# Substitutions in a nanobody against a bacterial DUF5615 domain-containing protein

The starting design is a 125-residue nanobody (VHH) modelled on one face of a bacterial DUF5615 domain-containing protein.

Target sequence: MSIKFLLDENIPYALIDLLESRGFTVMHLKRIGKGGIRNGEVYEFAEKNKMWIITRDADFQNIKKFNTYNVAGIILIKLTLTKTDYLLKSLKRFLDKYNDKLSEKRLIIVEDYVVRVY

Starting nanobody: EVQLVESGGGLVQPGGSLRLSCAASGFTDSIYHTAWFRQAPGKEREGVSGILAGYGSTYYADSVKGRFTISSDNAKNTVYLQMNSLRPEDTAVYYCARDDFPIDLNDPDDDDLYWGKGTLVTVSS

Predicted complex (target, then binder):
Amino acid sequence: MSIKFLLDENIPYALIDLLESRGFTVMHLKRIGKGGIRNGEVYEFAEKNKMWIITRDADFQNIKKFNTYNVAGIILIKLTLTKTDYLLKSLKRFLDKYNDKLSEKRLIIVEDYVVRVY
Amino acid sequence: EVQLVESGGGLVQPGGSLRLSCAASGFTDSIYHTAWFRQAPGKEREGVSGILAGYGSTYYADSVKGRFTISSDNAKNTVYLQMNSLRPEDTAVYYCARDDFPIDLNDPDDDDLYWGKGTLVTVSS
């Protein structure tokens, strides 16, 4: 089964191409007309479709909500610089090294110098 | 043409201090990541600390947090690692690495980084 990703509205569209080139199914909230929906609605959409959420919104590290919703997982981007090239390079390296962590429900936080897996 | 040169290693007693320097030459970027890695005899290389020069964002591995401080002097194109309260388990060759992109301290074998030659730190009575 292909892993499905739901990209939050502030995630650059360029990440879609990266993820699709790796064989993943990808949706972007802004592209499907759901930009600006509340975080609970993002959780509900991802739960219904069994998706991994990729977001920059730190509210998604809330453990109670994470445990409440049966999403496939969450990848929270906490890089200092927001340029698209930084995100692309960091996510490419993440997928190369941590792909096995996507097989179970995880909260994953990608920082400048570490990847934290909960 | 591009080089990273570490210096400041040596022999020190437990509880002592050393300051390592990573001097860069041939680089033109004003914003860059620098990380320190170390490799003890018979062990795998491990990440120690990182800094985003220009922004001051820093990171420390748990084993050194509170004892080591990373800093940068952009005018000298140099990154420092101040190592205090040194322990025998800090004995290692210390390497600096540099990239314009984030550096994963859990991936010590990344060939895309520029690496220095290393400087030896020995903590022993």

Numbering is sequential along each chain, and residues are the nanobody's unless marked as the target's. All three CDRs meet target loop residue Y113. CDR2 also covers target T80 and L81, while CDR3 reaches the helical target residues Y86, K89, R93, K97 and Y98, partly through salt bridges. All structures and binding outcomes here are computed, not measured.

## 1. I31Y/I51L

I31Y/I51L makes predicted binding far weaker than in the starting design. I31 (CDR1) grazes target L81, and the backbone of I51 (CDR2) hydrogen-bonds to target Y113. Tyrosine may be too bulky, or leucine may shift that backbone, but the variant cannot be placed reliably.

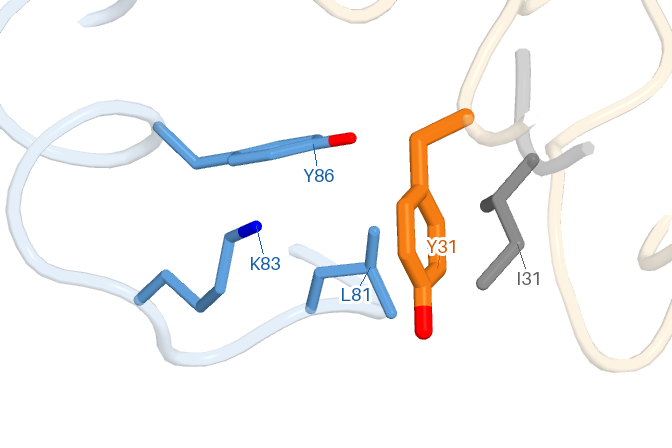
I31Y on the earlier pose near target L81, K83 and Y86, with the old side chain gray, the new orange and target residues blue. Here and below, any dashes link polar atoms that lie close in one sampled model; the discussion ignores those that don't recur across predictions.

## 2. I103W/L105T

With I103W/L105T, predicted affinity is much lower. Both original CDR3 residues lie against target Y113, and their backbones pair with target D112 and Y113, respectively. The model finds no dependable pose; enlarging one side chain while making the other small and polar plausibly spoils this fit.

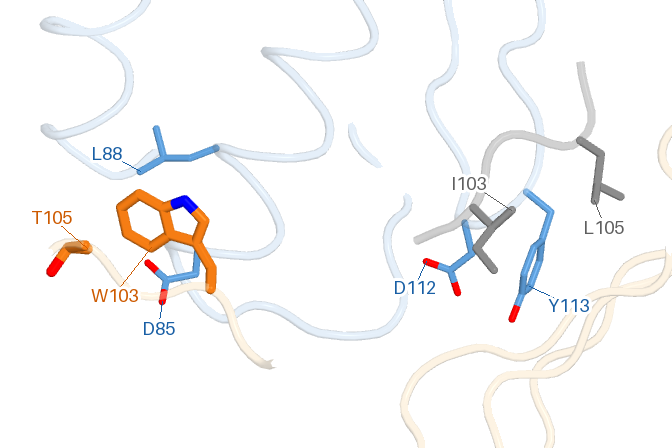
I103W/L105T on the earlier pose near target D112 and Y113.

## 3. Y55D/P102T

Y55D/P102T is a poorer predicted binder. Y55 (CDR2) covers target T80 and L81, while P102 (CDR3) rests on target Y86 and D112. The new pose is uncertain, though a charged aspartate would be an unlikely substitute for a ring against leucine.

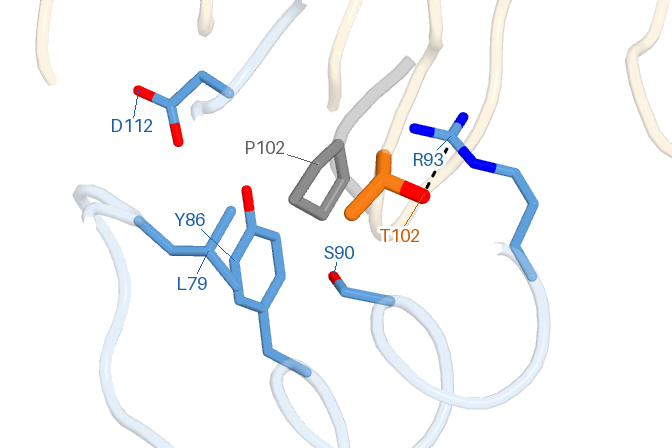
P102T near target Y86, R93 and D112.

## 4. I51F/S57T

I51F/S57T gives a predicted gain and becomes the current lead. In CDR2, F51 keeps the backbone hydrogen bond to target Y113, and T57 hydrogen-bonds to target T80, which serine only brushed. P102 also gains contact with target L79. Threonine's branching may orient the hydroxyl, although either substitution could be responsible.

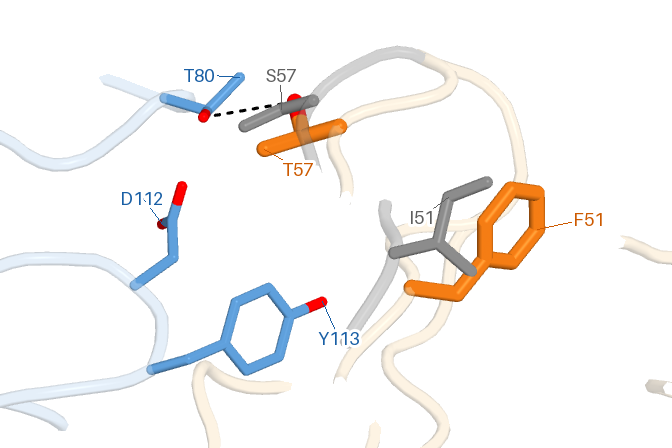
I51F/S57T near target T80, D112 and Y113.

## 5. G50N/D104N

Predicted binding is weaker with G50N/D104N. N50 (CDR2) engages target Y113, which glycine hardly reached, but N104 (CDR3) loses the aspartate's hydrogen bond to target Y98. The pose shifts, and H33 and F51 lose their hydrogen bonds to target Y113. The new contacts apparently do not compensate.

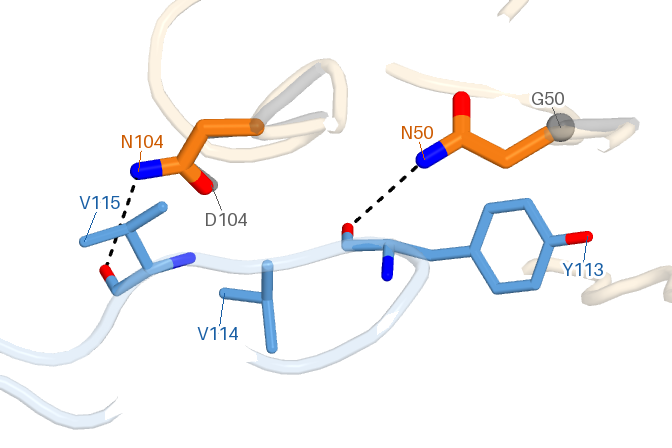
G50N/D104N near target Y113, V114 and V115, with the old binder laid onto the new pose.

## 6. L52I/D112P

L52I/D112P brings a large predicted loss, with no trustworthy pose. In the current lead, L52 (CDR2) touches target T80 and bonds through its backbone to target Y113. The nanobody's D112 (CDR3) forms a salt bridge with target K89. Proline removes that charge and constrains the loop, while isoleucine may fit differently.

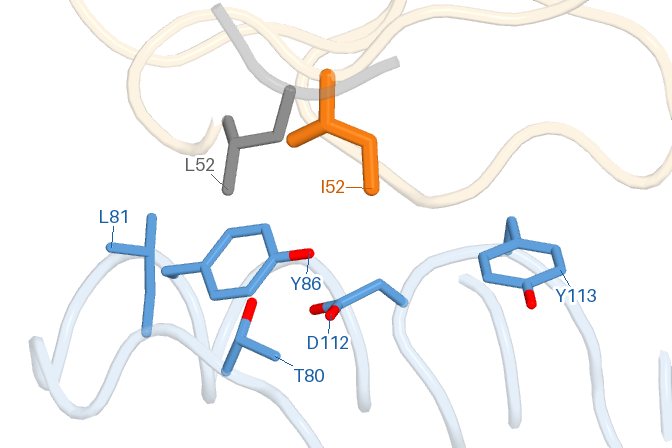
L52I near target T80, L81 and Y113.

## 7. I103T/L105M

I103T/L105M is far less likely to bind, by the model. Both CDR3 positions keep their backbone bonds and contact with target Y113. Elsewhere, F101 leaves target D85, and the nanobody's D112 loses its salt bridge to target K89. These changes do not clearly explain so large a drop.

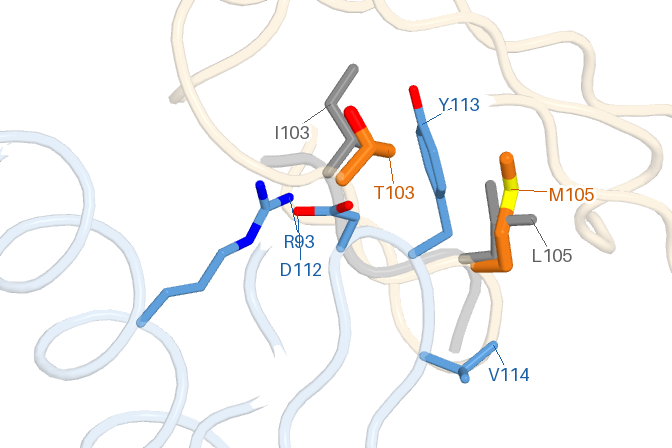
I103T/L105M near target D112, Y113 and V114.

## 8. P102T/D107M

Predicted affinity is higher for P102T/D107M, which becomes the current lead. In CDR3, T102 trades proline's contacts with target L79, Y86 and D112 for contact with target R93, keeping its backbone bond there. M107, like the aspartate, lies against target K97, whose aliphatic stem may suit methionine.

I31 and L52 gain contact with target L81, while the D99 salt bridge to target R93 and the I103 backbone bond to target D112 disappear. P102T also occurs in variant 3, so Y55D is the likelier cause of that loss.

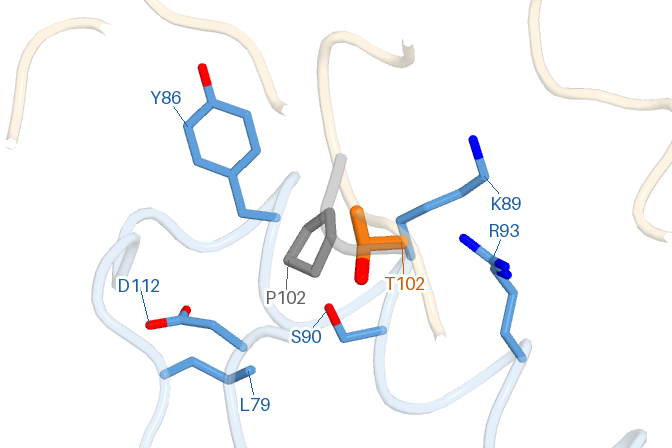
P102T near target L79, Y86, R93 and D112.

## 9. F101V/N106T

F101V/N106T lowers predicted affinity. In CDR3, valine touches target K89 and S90 but loses phenylalanine's contacts with target D85 and Y86. T106 improves on asparagine's glancing contacts, hydrogen-bonding to target Y98 and touching target V114, and salt bridges form elsewhere. The lost aromatic packing may outweigh these additions.

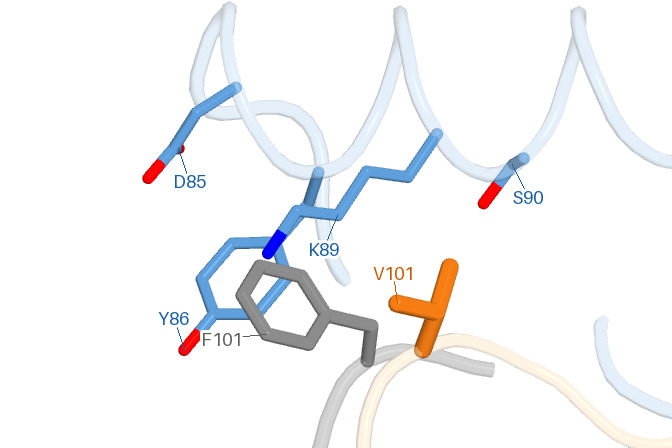
F101V near target D85, Y86, K89 and S90.

## 10. H33P/F51I

H33P/F51I is a much poorer predicted binder. H33 (CDR1) and the backbone of F51 (CDR2) both hydrogen-bond to target Y113, and the variant has no reliable placement. Isoleucine made the same bond in the starting design, so suspicion falls on proline, which lacks histidine's polar ring.

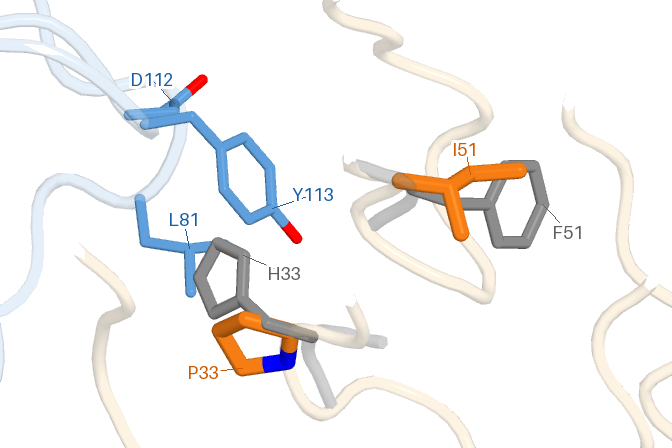
H33P/F51I near target L81, D112 and Y113.

## 11. F101G/N106F

F101G/N106F leaves predicted binding essentially unchanged, and the current lead stands. Glycine gives up the CDR3 ring's packing against the target helix, while F106 settles on target V114. D99 and D100 form salt bridges with target R93 and K89, respectively. Gains may offset losses; evidently the model does not strictly require F101.

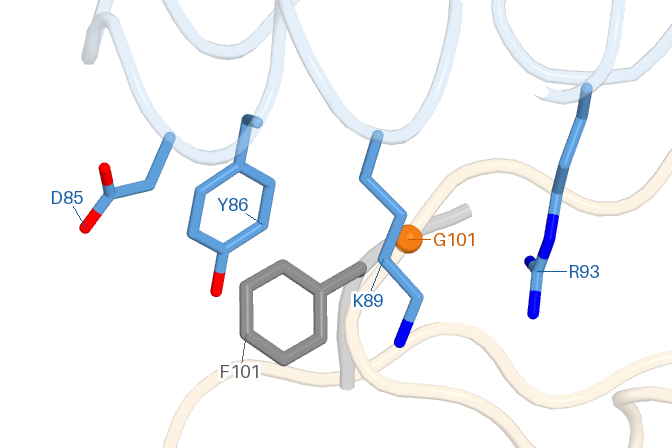
F101G near target D85, Y86, K89 and R93.

## 12. H33N/T57K

Predicted binding is far weaker for H33N/T57K. N33 (CDR1) retains histidine's hydrogen bond and contact with target Y113, but K57 (CDR2) loses the hydrogen bond to target T80. With CDR3 gaining contacts, the size of the loss is hard to explain, though an amide may cover tyrosine less well than a ring does.

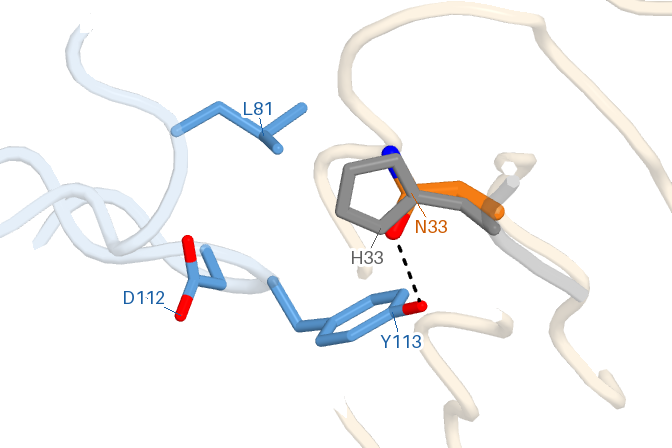
H33N near target L81, D112 and Y113.

## 13. Y59W/L105W

Y59W/L105W causes a large predicted loss. Y59 (CDR2) and L105 (CDR3) both press against target Y113, and Y59 also meets target V114. The pose is unresolved, but two tryptophans may overcrowd this space.

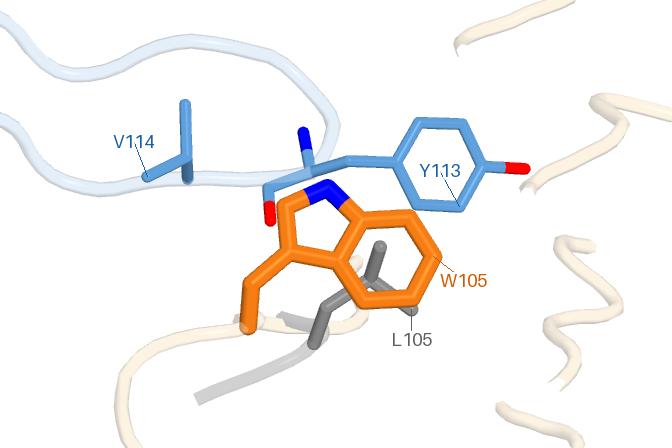
L105W near target Y113 and V114.

## 14. D29S/N106L

D29S/N106L is more likely to bind, by the model, and becomes the current lead. Position 29 (CDR1) has no stable target contact before or after. L106 (CDR3) replaces asparagine's faint contacts with nonpolar packing against target V114, and D104 gains packing against target Y98. Leucine is the more evident contributor, though it is not tested alone.

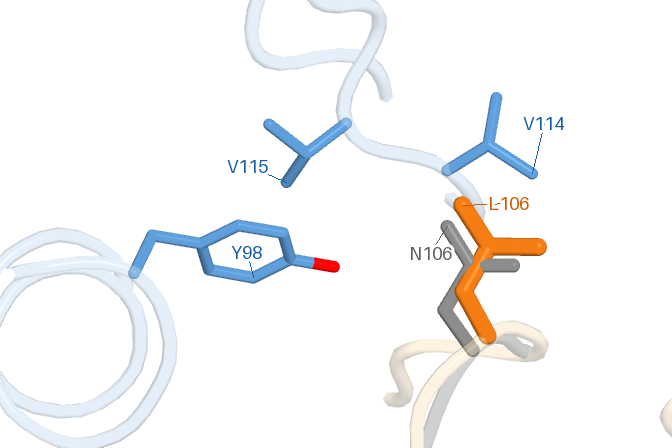
N106L near target Y98, V114 and V115.

## 15. G50M/D104G

With G50M/D104G, predicted affinity is much lower and no credible pose emerges. Methionine adds bulk where G50 (CDR2) skims target Y113. Glycine removes the CDR3 side chain that touches target R93 and hydrogen-bonds to target Y98. As in variant 5, the two positions' effects cannot be separated.

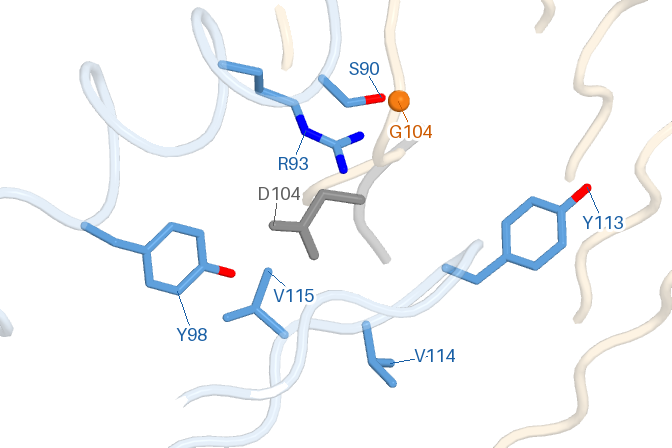
D104G on the earlier pose near target R93 and Y98.

## 16. T57K/L106N

T57K/L106N weakens predicted binding. T57 (CDR2) only brushes the target in the current lead, as does its lysine replacement. Restoring asparagine in CDR3 removes the packing against target V114, although D99 regains its salt bridge to target R93. This fits a preference for leucine, but K57 also appears in the losing variant 12.

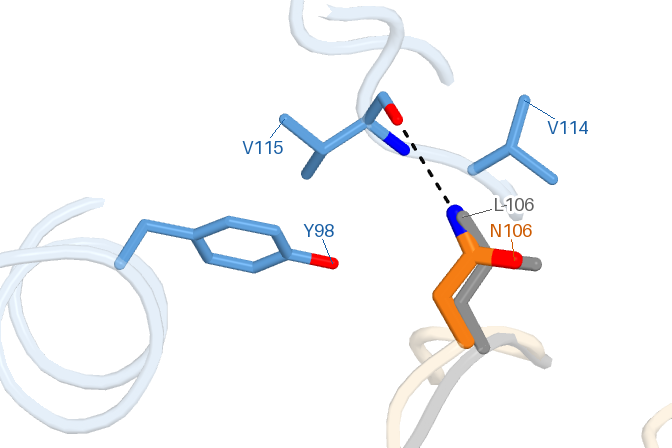
L106N near target Y98, V114 and V115.

## The final design and the target's preferences

Variant 14 is the best design overall, carrying D29S/I51F/S57T/P102T/N106L/D107M. Its predicted binding is far stronger than the starting design's, with moderate confidence in the modelled interface.

Final nanobody: EVQLVESGGGLVQPGGSLRLSCAASGFTSSIYHTAWFRQAPGKEREGVSGFLAGYGTTYYADSVKGRFTISSDNAKNTVYLQMNSLRPEDTAVYYCARDDFTIDLLMPDDDDLYWGKGTLVTVSS

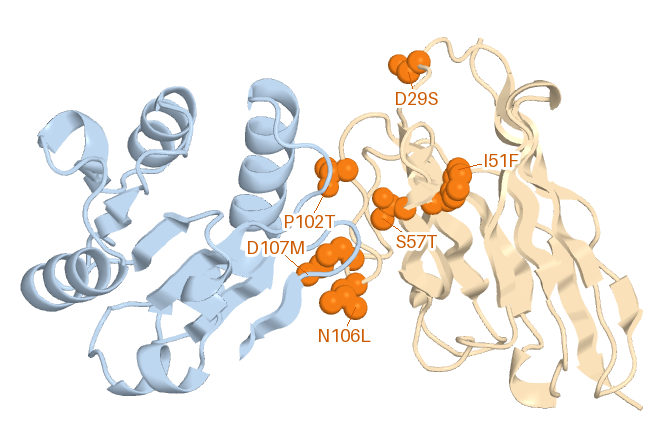
The final complex, with the target pale blue, the nanobody pale orange and substituted side chains as orange spheres.

Because substitutions come in pairs, preferences at single positions are inferences. The predictions favor enclosing target Y113 with the rings of H33 and Y59 and the aliphatic I103 and L105, supported by backbone hydrogen bonds from F51, L52 and L105. They also favor nonpolar cover for target L81 (I31, L52 and Y55) and target V114 (Y59 and L106).

On the helical side, the favored arrangement has threonine at 102 against target R93, aspartate at 104 bonded to target Y98, and methionine at 107 along target K97. F101 covers target Y86 and K89 but appears replaceable when other contacts compensate. Added salt bridges do not reliably improve predicted binding.

The predictions argue against replacing H33, I103 or L105, crowding target Y113 with tryptophans, enlarging G50 while replacing D104, and placing charge at 55 or 57.